# A nanobody against a putative enzyme related to lactoylglutathione lyase

The surface under review was a largely hydrophobic patch of strands, bordered by a helix and short loops, on a Rhodobacterales putative enzyme related to lactoylglutathione lyase. The starting nanobody covered it with its three CDR loops and part of its framework.

Target sequence, possibly one domain of the protein: MTPYFTVPDADGFITFLHALFGAELIKDTRYDNGTIQHARLRIGTSVLMLNQATRDYPANISQIHIQVSDAAAAYAKALELGAISLMSPNLRPHGEHMAGITDPFGNIWWLASRA

Starting binder: QVQLQESGGGLVQAGGSLRLSCAASGSNLSDSIVGWYRQAPGKQREFVAISEGDETYYAGSVKGRFTISRDNAKNTVYLQMNSLEPEDTAVYYCNVAYNLRHYWGQGTQVTVSA

All complexes were modeled, so structures and binding outcomes alike were predictions rather than measurements. Numbering runs sequentially along each chain, not by an antibody scheme. Each trial mutated the baseline, meaning the best design up to that point.

## Trial 1: L100S

The binder's Leu100, in CDR3, rested against target Trp110. With L100S in the binder, predicted affinity fell, and the baseline stood. The variant had no reliable pose, but serine may have been too small to cover the indole ring.

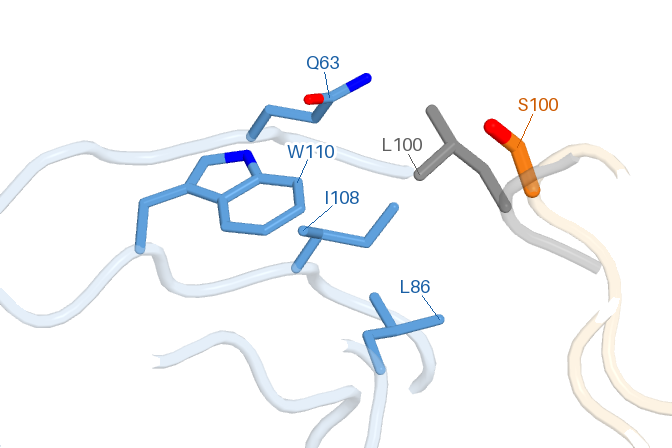
L100S on the baseline pose near target Leu86 and Trp110, with the old side chain gray, the new one orange and target residues blue. Only one of the repeated predictions is pictured each time, with dashes for its possible hydrogen bonds; the text counts only contacts that most of the models share.

## Trial 2: L100W and H102L

L100W replaced the leucine on target Trp110, while H102L replaced a CDR3 histidine that touched target Ile84, Leu86 and Thr102 and hydrogen-bonded to that threonine. Computationally, this binder compared unfavorably with the baseline and was dropped. Its placement was uncertain. Extra bulk or the missing hydrogen bond could have been responsible.

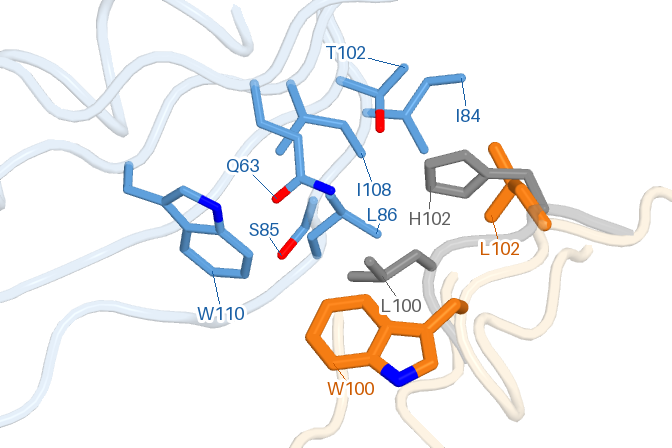
L100W and H102L on the baseline pose, near target Ile84, Thr102 and Trp110.

## Trial 3: I33V

The binder's Ile33, in CDR1, lay against target Leu86 and Met87. With I33V, the binder was predicted to bind far more avidly, and it became the baseline. Valine contacted target Ser85 instead. Losing one methyl group probably let CDR1 sit more comfortably against the strand while keeping a branched, nonpolar side chain there.

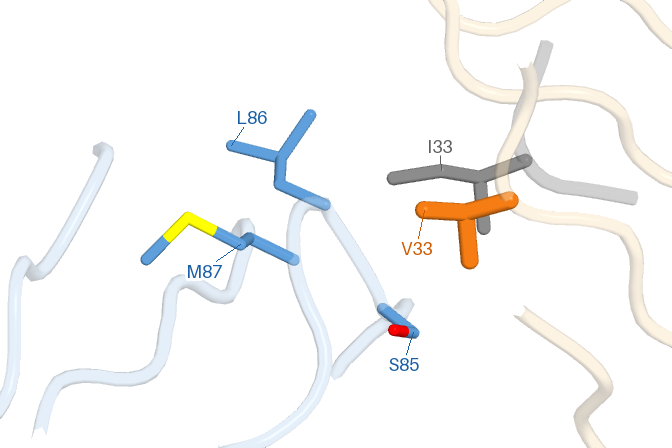
I33V beside target Ser85, Leu86 and Met87.

## Trial 4: E52I

The binder's Glu52, in CDR2, pressed against target Ser88 and hydrogen-bonded to both its backbone and its side chain. Given E52I, predicted binding dropped sharply, so glutamate stayed. No dependable pose emerged. An isoleucine side chain cannot form either bond, which likely removed an anchor on this loop.

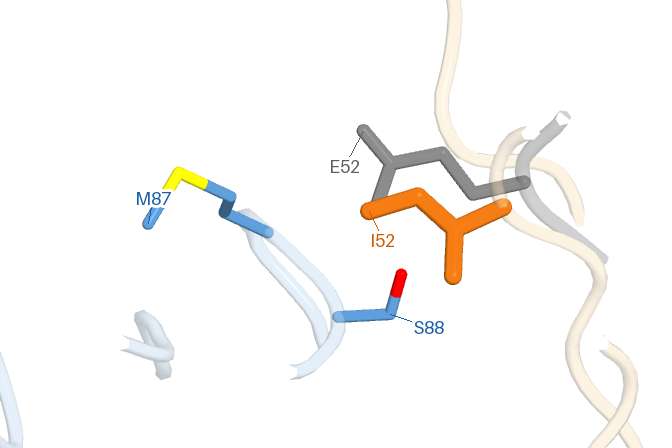
E52I on the baseline pose, near target Met87 and Ser88.

## Trial 5: S32L and V34A

The binder's Ser32 and Val34 flanked Val33 in CDR1, and neither had lasting contact with the target. S32L with V34A yielded a binder predicted to grip more firmly, and both were carried forward. The new residues made no steady contact either. An effect on loop shape was possible, but the contacts did not explain the gain, and neither mutation was tested alone.

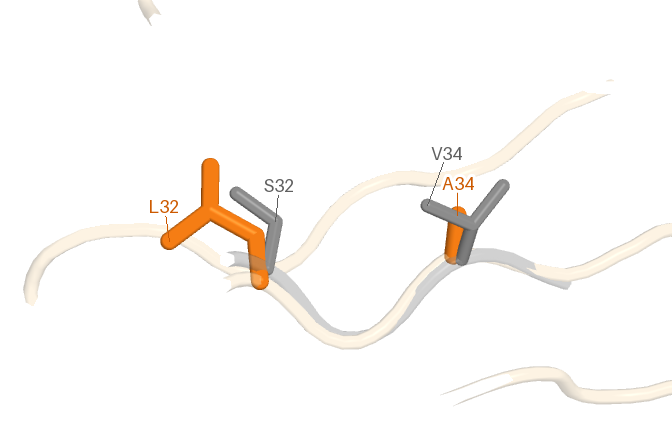
S32L and V34A, with no target residue close enough to draw.

## Trial 6: E52R and E55L

E52R replaced the binder's hydrogen-bonding partner for target Ser88, and E55L replaced a CDR2 glutamate that only grazed that serine. What followed was a large predicted impairment, and the pair was discarded. The complex could not be placed with confidence. Arginine donates hydrogen bonds where glutamate accepts them, making it the likelier cause, though E55L was not isolated.

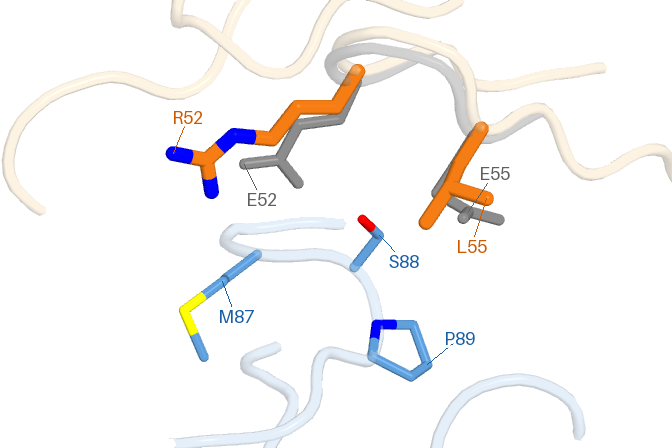
E52R and E55L on the baseline pose, near target Ser88 and Pro89.

## Trial 7: E52W and Y57F

E52W removed the binder's carboxylate at target Ser88. Y57F removed the hydroxyl from a CDR2 tyrosine lying against target Tyr75, Ser88 and Pro89. With both in the binder, predicted affinity fell steeply, and the baseline stood. Again the pose was unresolved. Losing Glu52 could have been enough, so the trial said little about Y57F.

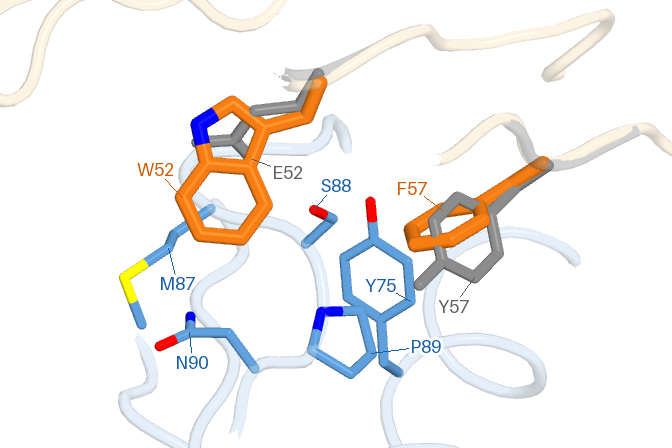
E52W and Y57F on the baseline pose, near target Tyr75, Ser88 and Pro89.

## Trial 8: I50V

The binder's Ile50, in CDR2, reached both Leu79 on the target's helix and Ser85 on its strand. Computationally, the I50V binder bound comparably to the baseline, which was retained. Valine kept Ser85 but lost Leu79, suggesting that this particular contact with the helix added little.

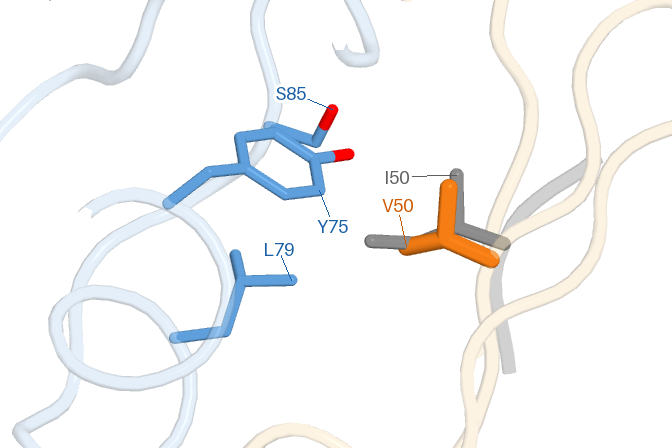
I50V near target Tyr75, Leu79 and Ser85.

## Trial 9: N28D and L29I

The binder's Asn28 and Leu29, in CDR1, had no persistent target contacts. With N28D and L29I, the binder was expected to bind much as before, and neither was adopted. Both positions remained out of steady contact, which probably explained why an added charge and a reshaped side chain mattered so little.

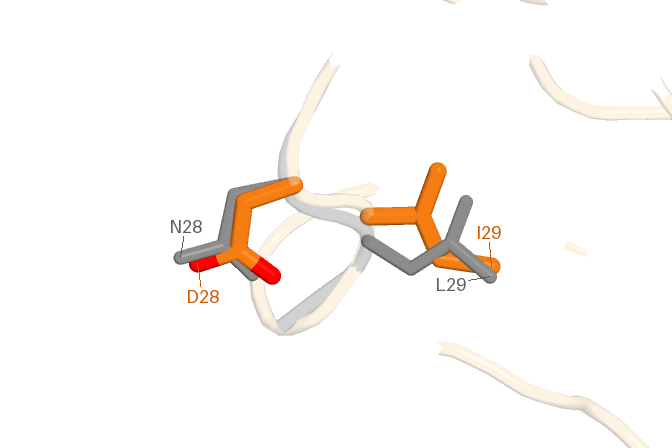
N28D and L29I, with no target residue within drawing range.

## Trial 10: H102Q

The binder's His102 nestled against target Ile84, Leu86 and Thr102, hydrogen-bonding to the last. Given H102Q, predicted binding dropped sharply, so histidine stayed. Glutamine kept the Ile84 contact and the bond to Thr102, and even added a bond to the backbone of target Ser85. It no longer packed against Leu86 or Thr102, however, suggesting that hydrogen bonds could not replace the fit of the flat ring.

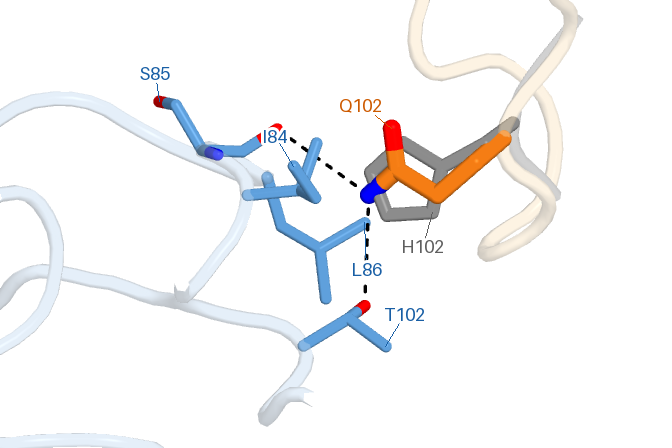
H102Q among target Ile84, Ser85, Leu86 and Thr102.

## Trial 11: E55Q and L100R

The binder's Glu55 brushed target Ser88, and its Leu100 lay on target Trp110. E55Q with L100R yielded a binder predicted to grip about as firmly as the baseline, which stayed in place. Gln55 hydrogen-bonded to the backbone of target Pro89. Arg100 kept the Trp110 contact and both touched and hydrogen-bonded to target Gln63. The cost of shedding water from these polar groups may have offset the new bonds.

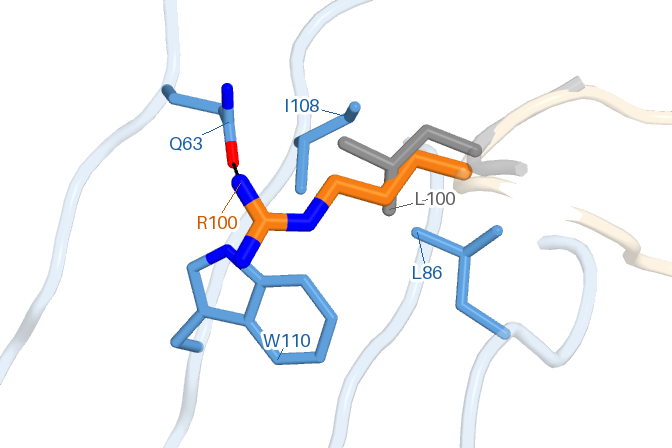
L100R near target Gln63, Ile108 and Trp110.

## Trial 12: E55S and Y98L

E55S shortened the binder's glutamate at the fringe of target Ser88, and Y98L replaced a CDR3 tyrosine with no steady target contact. What followed was a predicted enhancement, and the pair entered the baseline. Neither new residue touched the target consistently, so the contacts offered no explanation and the credit could not be divided.

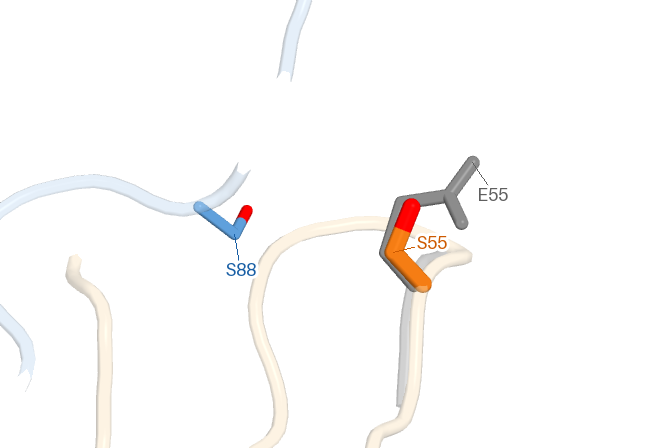
E55S near target Ser88.

## Trial 13: N95F

The binder's Asn95, at the base of CDR3, lightly touched target Ile84 and Ser85. With N95F in the binder, predicted affinity fell steeply, and asparagine stayed.

Phenylalanine packed against Ile84, but its neighbors changed partners. The binder's Tyr37 traded its hydrogen bond to the backbone of target Ser85 for one to the backbone of Ala83. Its His102 bonded to the Ser85 backbone instead of Thr102, and its Val33 lost a contact it had by then with target Leu86. The ring probably wedged into a space too small for it.

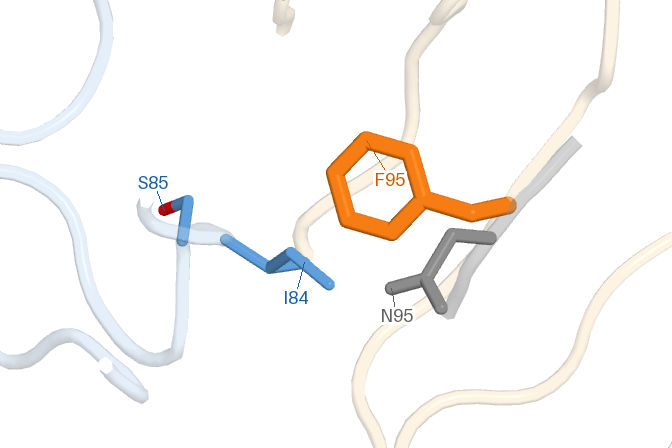
N95F beside target Ile84 and Ser85.

## Trial 14: L100F

In this baseline, the binder's Leu100 touched both Ile108 and Trp110 of the target. Computationally, the L100F binder compared unfavorably and was set aside. Phenylalanine kept only Trp110, perhaps because its rigid ring could not fit against both residues.

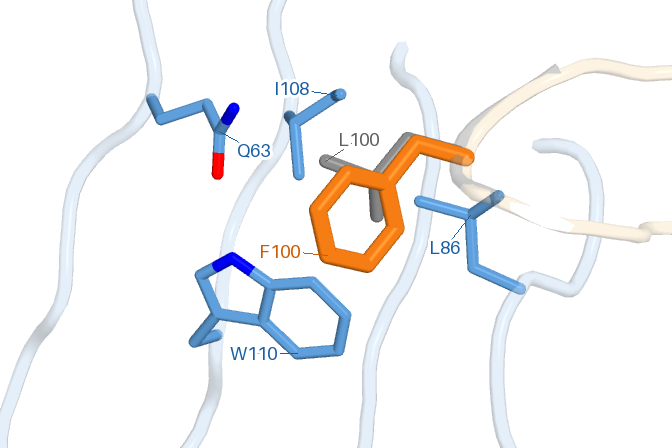
L100F near target Leu86, Ile108 and Trp110.

## Trial 15: L100T

L100T put a smaller, partly polar residue in place of the binder's leucine on target Ile108 and Trp110. The binder was expected to bind about as before, so leucine was retained. Threonine preserved both contacts. Its methyl group, which serine lacks, may have supplied enough nonpolar surface.

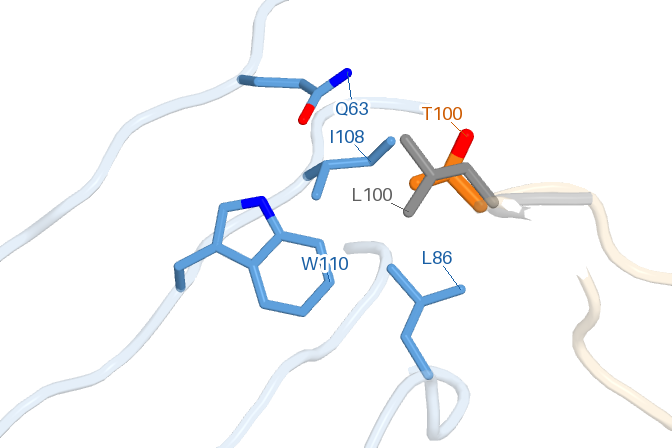
L100T near target Leu86, Ile108 and Trp110.

## Trial 16: E52I and A97S

The binder's Glu52 hydrogen-bonded to target Ser88, and its Ala97, in CDR3, sat against target Leu86. Given E52I and A97S, predicted binding dropped sharply, and the baseline stood. The binder took a different pose, with Ile52 against target Pro8, Ala59, Asn60 and Ile61, and Ser97 against target Pro104. This was consistent with losing the Ser88 anchor. E52I alone had already fared much worse, so the part played by A97S remained unclear.

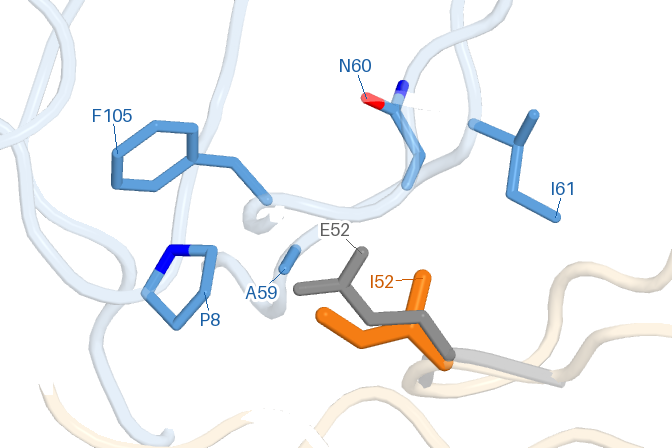
E52I near target Pro8, Ala59, Asn60 and Ile61, with the baseline binder laid onto the new pose.

## Trial 17: H102V

H102V replaced the binder's histidine at target Ile84, Leu86 and Thr102 with a small hydrophobic residue. It yielded a binder predicted to grip less firmly, and was not kept. Valine touched only Ile84, apparently too short to span the site and unable to hydrogen-bond to Thr102.

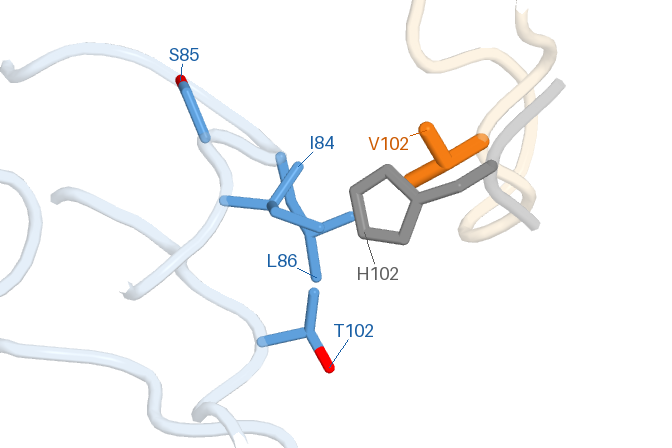
H102V among target Ile84, Leu86 and Thr102.

## The resulting design

The best design came from trial 12 and carried S32L, I33V, V34A, E55S and Y98L. Its predicted binding was far better than the starting binder's, and its interface was modeled with confidence.

Final binder: QVQLQESGGGLVQAGGSLRLSCAASGSNLSDLVAGWYRQAPGKQREFVAISEGDSTYYAGSVKGRFTISRDNAKNTVYLQMNSLEPEDTAVYYCNVALNLRHYWGQGTQVTVSA

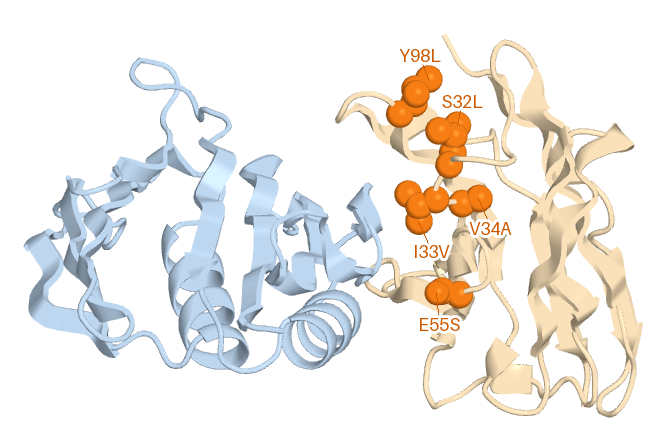
The final complex, with the target pale blue, the binder pale orange and side chains that differ from the start as orange spheres.

## What this target wanted from a binder

The predictions favored a close fit along the target's strand from Ile84 to Leu86. On the binder, that meant valine rather than isoleucine at 33, and histidine at 102 for both packing and a hydrogen bond to target Thr102. Ala97 and framework residues Tyr37 and Trp104 also lined this strand, while Phe47 and Tyr57 met the helix, though none was tested alone.

They also favored Glu52, with its hydrogen bonds to target Ser88, since every variant lacking it fared much worse. Position 100 was more tolerant: leucine or threonine covered target Ile108 and Trp110, and arginine held level alongside E55Q. Position 50 accepted isoleucine or valine. Leu32 with Ala34, and Ser55 with Leu98, were favored as pairs despite making no steady contact.

The predictions argued against replacing Glu52 or His102, putting a bulky ring at 95, or using serine or an aromatic residue at 100. Added hydrogen bonds were no guarantee of better predicted binding, while the one large gain came from removing a single methyl group.